User: What surface does this nanobody cover on the plasmid stabilization protein from Campylobacterales?

Target: MKIVYEEHFVKSLKNILSYIALDKKSAAKTFKSKLITHIGQIPNNPKMYKKSFYSNDETYRDMAFQGYTVTYKIEQTEIKILEIFKWQDK

Starting binder: DVQLVESGGGLVQPGGSLRLSCVASGFTLRLWYAGWVRQAPGKGLEWVSEIDPFDDIYYADSVKGRFAISRDNAKNTLYLQMNRLKPEDTAVYYCARGEGGLGKYDYAGQGTQVTVSS

Folding the sequences together gives this model.
């Protein structure tokens, strides 16, 4: 099973990285590196994260990461990484 | 279907320059890790350079400061600008893509020959 990044995720992550880099470029590099490592573990256990809050389809999953949510879809031969956004619990 | 087609190789004198091109079809190149690997005569594959989906760029120490990787998203094309070429840069250069970082490629093109004569 391979990881496939969707365009919206790529654009959103680039914006997040740019925001972090305004404060500290090394923090943006660390954020990206750790995030990509966590995403890389999904093919080993595709259902390890909770069902997406934004869909009734069980193949949509939400990964929480450092105050962000990454939504992905489990498909037959690939994991599609759809979106990243900031979510605040209250 | 996935295709990567390299071009721009040739014979060049030491100190010269070449620009390699790689046209991708069947997938959106920008969303993949994309890079160049090379194979000198009688040697194994050597990783050269990579650009990732997030526009971060990496080079092997042996080419850093001489080679520049770039991508034209509108043309779905990867480039390698090679400057100050040396005889040891003589190799077949392959364009490749993958889902993960350095050297984890799942598809490569047919290659283009670069020969730097001394």
């Amino acid at each position: 099973m391979k990881i496939v990044y969707e365009e919206h995720f790529v654009k959103s992550l680039k914006n997040i990285l740019s925001y972090i880099a305004l404060d500290k470029k090394s923090a943006a590099k660390t954020f990206k590196s750790k995030l990509i490592t966590h995403i890389g573990q999904i093919p080993n256990n595709p259902k390890m994260y909770k069902k997406s809050f934004y869909s009734n389809d069980e193949t949509y999953r939400d990964m929480a990461f450092q105050g962000y949510t990454v939504t992905y879809k489990i498909e037959q031969t690939e994991i599609k990484i759809l979106e990243i956004f900031k979510w605040q619990d209250k | 279907d996935v295709q990567l087609v390299e071009s721009g190789g040739g014979l060049v004198q030491p100190g010269g320059s070449l620009r390699l091109s790689c046209v991708a079809s069947g997938f959106t190149l920008r969303l993949w890790y994309a890079g160049w690997v090379r194979q000198a005569p009688g040697k194994g594959l050597e990783w050269v350079s990579e650009i990732d989906p997030f526009d971060d760029i990496y080079y092997a120490d042996s080419v850093k400061g001489r080679f520049a990787i770039s991508r034209d998203n509108a043309k779905n094309t990867l480039y390698l600008q090679m400057n100050r070429l040396k005889p040891e840069d003589t190799a077949v250069y392959y364009c490749a893509r993958g889902e993960g970082g350095l050297g984890k490629y799942d598809y490569a093109g047919q290659g283009t020959q670069v020969t730097v004569s001394s």

Expert: It covers a hydrophobic patch on the target's helices, bordered by lysines, and a neighbouring strand. Every structure and outcome here reflects how a prediction model sees the interface, and none is a laboratory measurement. Numbering is sequential along each chain, without an antibody scheme.

User: Call the best design so far the parent. In CDR1, R30 forms a salt bridge with target E7; in CDR2, F54 nestles against target Y5, F9, V10, L13, K14, K32 and I36. How does affinity compare with R30->T and F54->D?

Expert: Predicted affinity is lower, and the pose is uncertain. Putting a charge into a hydrophobic patch is probably costly, though either edit could contribute.

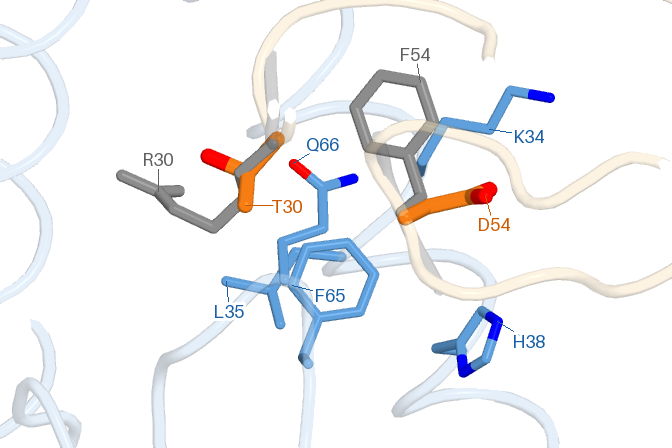
F54->D and R30->T, parent overlaid on the mutant's pose, with old side chains gray, new ones orange, and target K34, L35, H38, F65 and Q66 blue. Here and below, any dashes link polar atoms that lie close in one sampled model; the text follows the consensus of the predictions, so the two can differ.

User: CDR1's L31 touches target E6, E7 and V10, while D106, late in the binder chain, pairs with target K2. Is L31->P with D106->F an improvement?

Expert: No, a predicted regression, without a reliable placement. Proline may distort the loop, and phenylalanine cannot form a salt bridge.

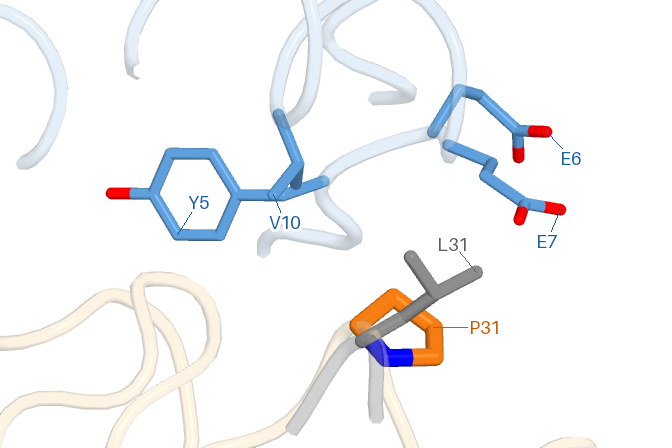
L31->P with target Y5, E6, E7 and V10.

User: Binder E99 lies against K2 on the target strand and hydrogen-bonds to the backbone of target I3. Nearby G101 has no stable contact. Do E99->S and G101->P improve on the parent?

Expert: Yes, predicted binding improves greatly, and this mutant becomes the parent. S99 rests on target I3, while P101 makes no lasting contact. Serine may fit the strand better, or proline may stiffen the loop.

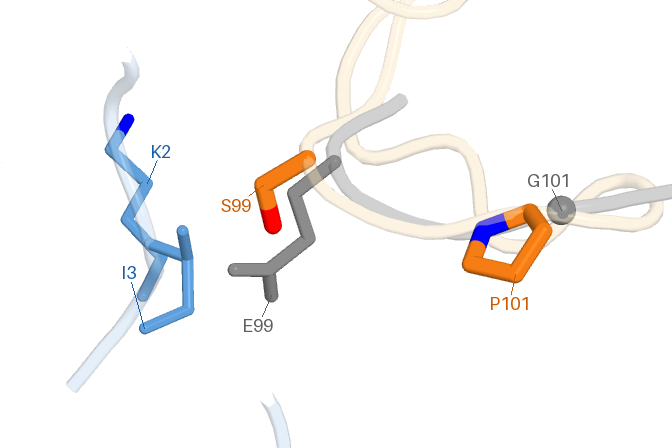
E99->S and G101->P with target K2 and I3.

User: Imagine R30->S and Y33->F in CDR1, where R30 pairs with target E7 and Y33 only grazes target Y5 and I36. How does affinity compare?

Expert: It is predicted to be higher, so both edits carry forward. S30 has no stable contact, and F33 packs against target Y5. Binder S99 gains a hydrogen bond to the target's I3 backbone, while F54 loses target K14. Dropping the hydroxyl may suit these nonpolar neighbours, and the salt bridge appears dispensable.

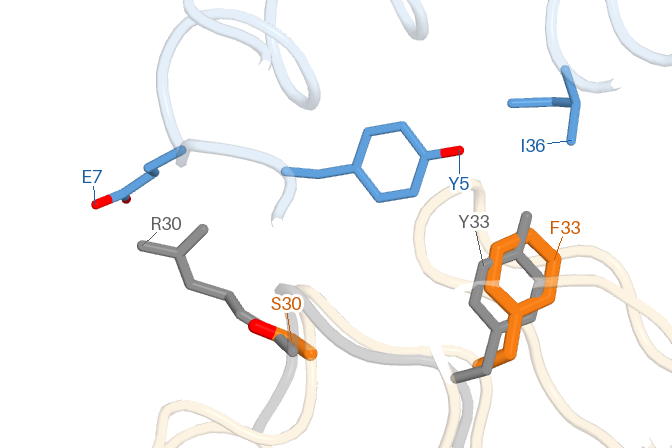
Y33->F and R30->S with target Y5, E7 and I36.

User: CDR2's Y58 hydrogen-bonds to target K32, and S99 to target I3. Is Y58->T with S99->E an improvement?

Expert: No, a computed regression. T58 loses the contact. E99 keeps the backbone bond and touches target K2 and I3, and binder D106 pairs with K2, but these contacts apparently fail to compensate.

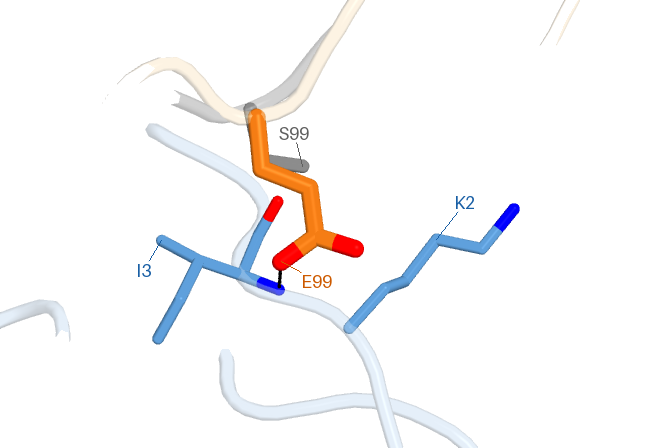
S99->E with target K2 and I3.

User: With F33 against target Y5 and S99 against target I3, does binding improve with F33->D and S99->E?

Expert: No, modelled binding declines sharply, and no dependable pose emerges. Two new carboxylates may be expensive to strip of water beside the strand.

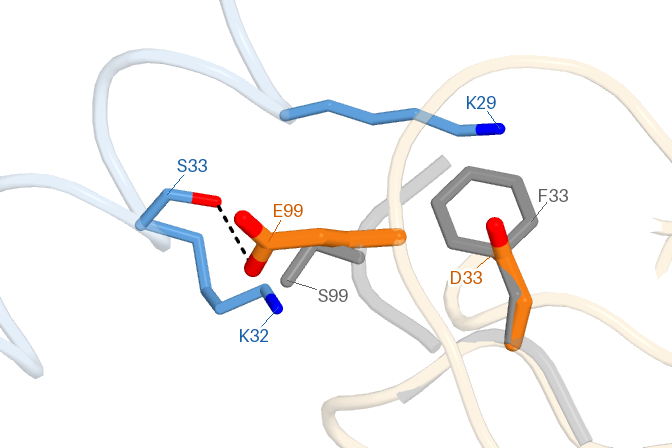
S99->E and F33->D, parent overlaid, with target K29, K32 and S33.

User: Suppose Y58->D and S99->F replace the side chains bonded to target K32 and I3. What happens to affinity?

Expert: It is predicted to be much lower. D58 makes no stable contact, and F99 leans on target K2 and I3 without the backbone bond. Losing both hydrogen bonds probably outweighs the added packing.

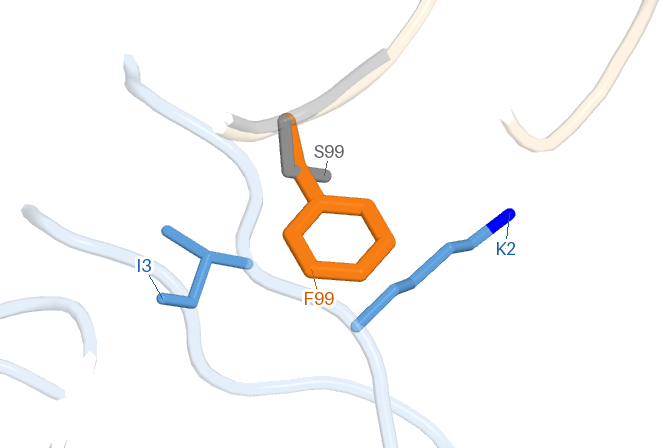
S99->F with target K2 and I3.

User: In CDR2, D52 pairs with target K32 and F54 fills the hydrophobic patch. Is D52->G with F54->M an improvement?

Expert: No, a large predicted regression, leaving the binder's position unclear. Methionine is hydrophobic but may lack the ring's fit, while glycine removes a salt bridge and may loosen the loop.

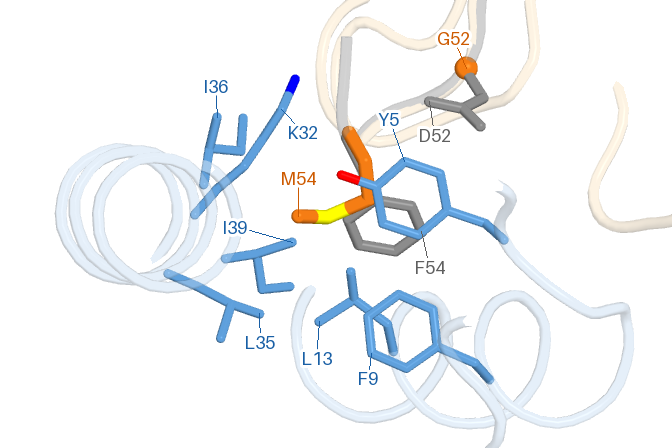
F54->M and D52->G, parent overlaid, with target Y5, F9, L13, K32 and I36.

User: Binder S99 bonds to target I3, whereas binder K104 has no regular partner. Do S99->E and K104->V beat the parent?

Expert: No, computed binding declines steeply, with no trustworthy pose. Glutamate may fit the strand poorly, though valine could also alter the loop.

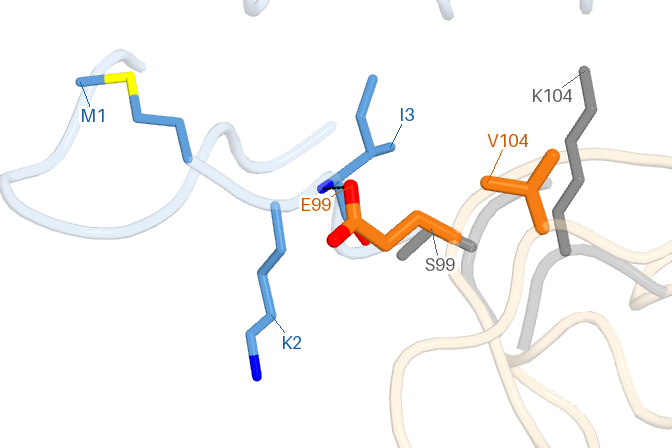
S99->E and K104->V with target M1, K2 and I3.

User: CDR2's D55 forms a salt bridge with target K14, and S99 bonds to target I3. How does a mutant with D55->R and S99->A compare?

Expert: Its expected affinity is much lower, and its contacts are unresolved. Arginine probably repels the lysine, and alanine lacks serine's hydrogen-bonding hydroxyl.

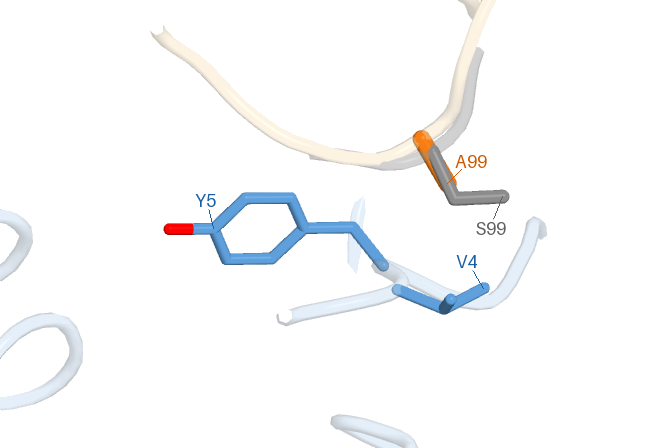
S99->A, parent overlaid, with target V4 and Y5.

User: CDR1's W32 covers target K2 and V4, and F54 sits against the target helices. Is W32->F with F54->D an improvement?

Expert: No, a large modelled regression, with no settled pose. Aspartate in the hydrophobic patch is again suspect, though the smaller ring at 32 may also cost packing.

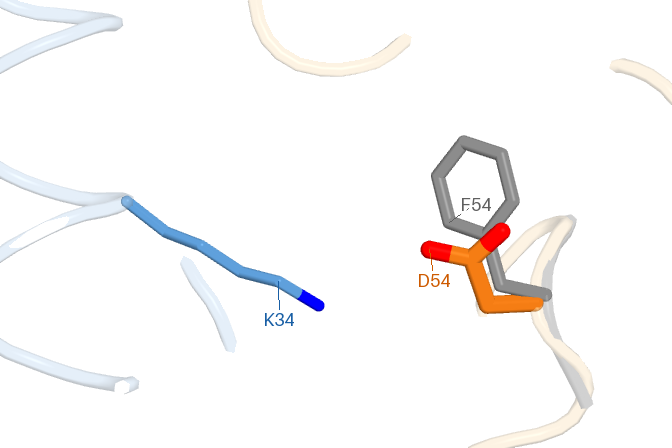
F54->D, parent overlaid, with target K34.

User: CDR2's D56 pairs with target K32, beside the patch F54 occupies. Does binding improve with F54->S and D56->I?

Expert: No, predicted binding falls heavily, and the placement is unreliable. The salt bridge is removed, and small, polar serine probably leaves the patch unfilled.

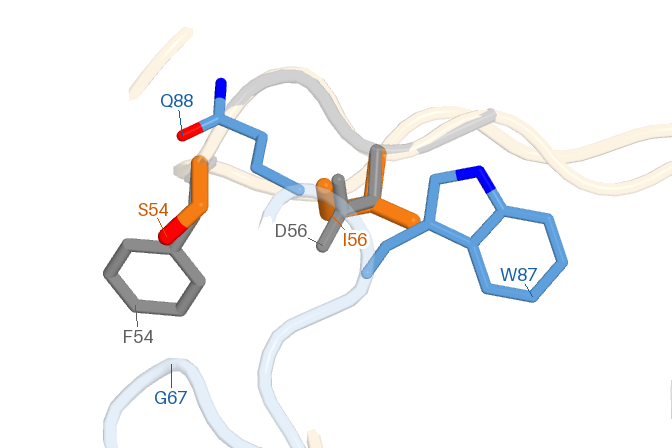
F54->S and D56->I, parent overlaid, with target G67, W87 and Q88.

User: Imagine D56->W and L102->I, where D56 pairs with target K32 and binder L102 has no stable contact. How does affinity compare?

Expert: Predicted affinity is higher, making this the parent. W56 lies along target K25, A28, K29 and K32, while I102 has no consistent partner. Binder F33 also gains target I36, and F54 gains target K14 and L17. Tryptophan plausibly suits the alanine and the lysines' hydrocarbon stems, although an indirect effect of I102 remains possible.

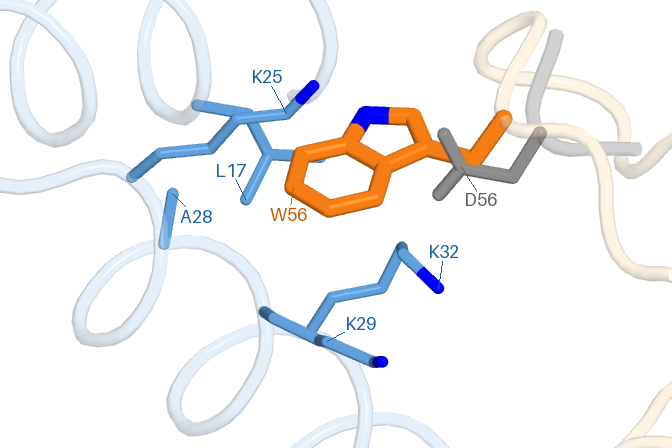
D56->W with target L17, K25, A28, K29 and K32.

User: F33 now touches target Y5 and I36, while S99 packs and hydrogen-bonds with target I3 and Y5. Are the reversions F33->Y and S99->E an improvement?

Expert: No, a large predicted regression. Y33 keeps only target Y5. E99 keeps target I3 but trades Y5 for K2, which binder D106 also pairs with. F54 gains target Y5 but loses K14 and L17, suggesting that the binder shifts into a poorer fit.

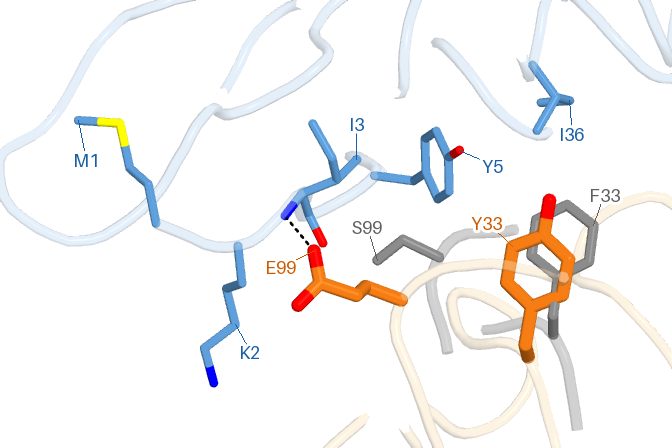
S99->E and F33->Y with target K2, I3, Y5 and I36.

User: With F54 in the target's helical patch and S99 on its strand, do F54->N and S99->E improve binding?

Expert: No, modelled binding drops markedly, and the pose is in doubt. A polar amide in the patch and a larger, charged residue at the strand probably disturb both anchors.

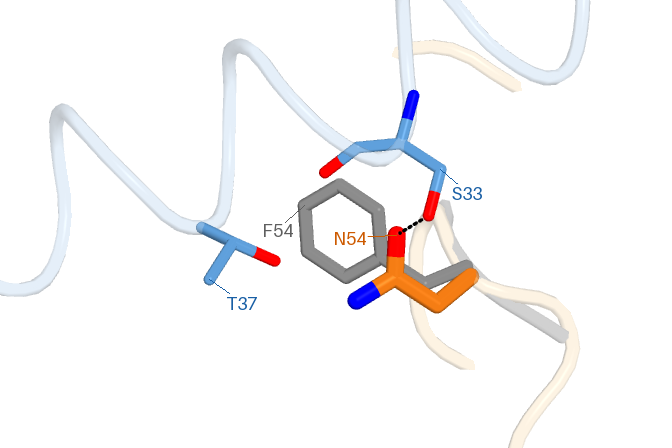
F54->N, parent overlaid, with target S33 and T37.

User: L31 touches target E7 and V10, and S99 holds target I3 and Y5. How does affinity compare after L31->N and S99->R?

Expert: Computed affinity is much lower, with no clear binding arrangement. Asparagine probably weakens nonpolar packing, and arginine may crowd the strand or repel target K2.

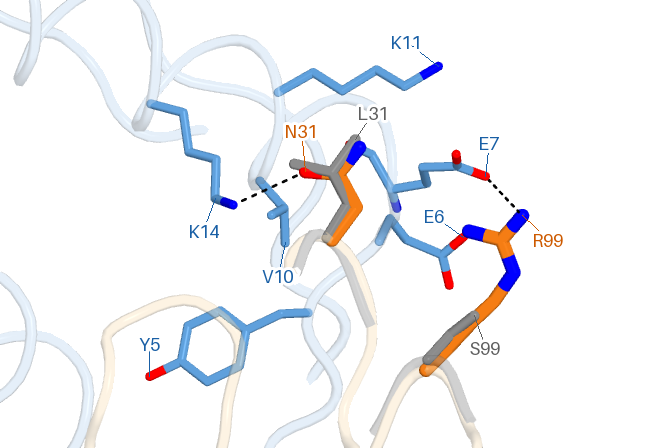
S99->R and L31->N, parent overlaid, with target Y5, E6, E7 and V10.

User: Which design is best overall?

Expert: The one carrying R30->S, Y33->F, D56->W, E99->S, G101->P and L102->I. It is predicted to bind far better than the start, with a confidently modelled interface.

Its sequence: DVQLVESGGGLVQPGGSLRLSCVASGFTLSLWFAGWVRQAPGKGLEWVSEIDPFDWIYYADSVKGRFAISRDNAKNTLYLQMNRLKPEDTAVYYCARGSGPIGKYDYAGQGTQVTVSS

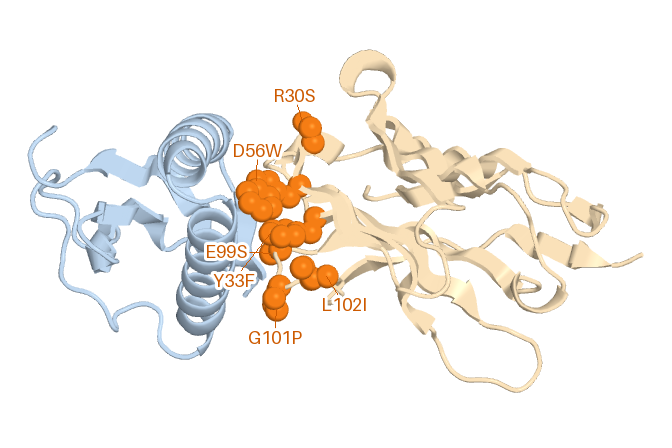
The final complex, target pale blue and binder pale orange, with side chains that differ from the start as orange spheres.

User: What does this target want from a binder?

Expert: The predictions favor aromatic side chains against the helices: F54 in the patch around target F9, V10, L13 and I36, and W56 along target K25, A28, K29 and K32. Polar partners surround them, with binder D52 and Y58 engaging target K32, and D55 pairing with target K14. In CDR1, hydrophobic L31, W32 and F33 cover target V10, V4 and Y5 respectively. At the strand, small, hydrogen-bonding S99 is favored.

The predictions argue against replacing F54, putting bulky or charged residues at 99, adding polarity at 31 or 33, or giving up the polar contacts at 52, 55 and 58. The salt bridges from binder positions 30 and 56 appear expendable. Because the edits come in pairs, each single-position preference remains an inference.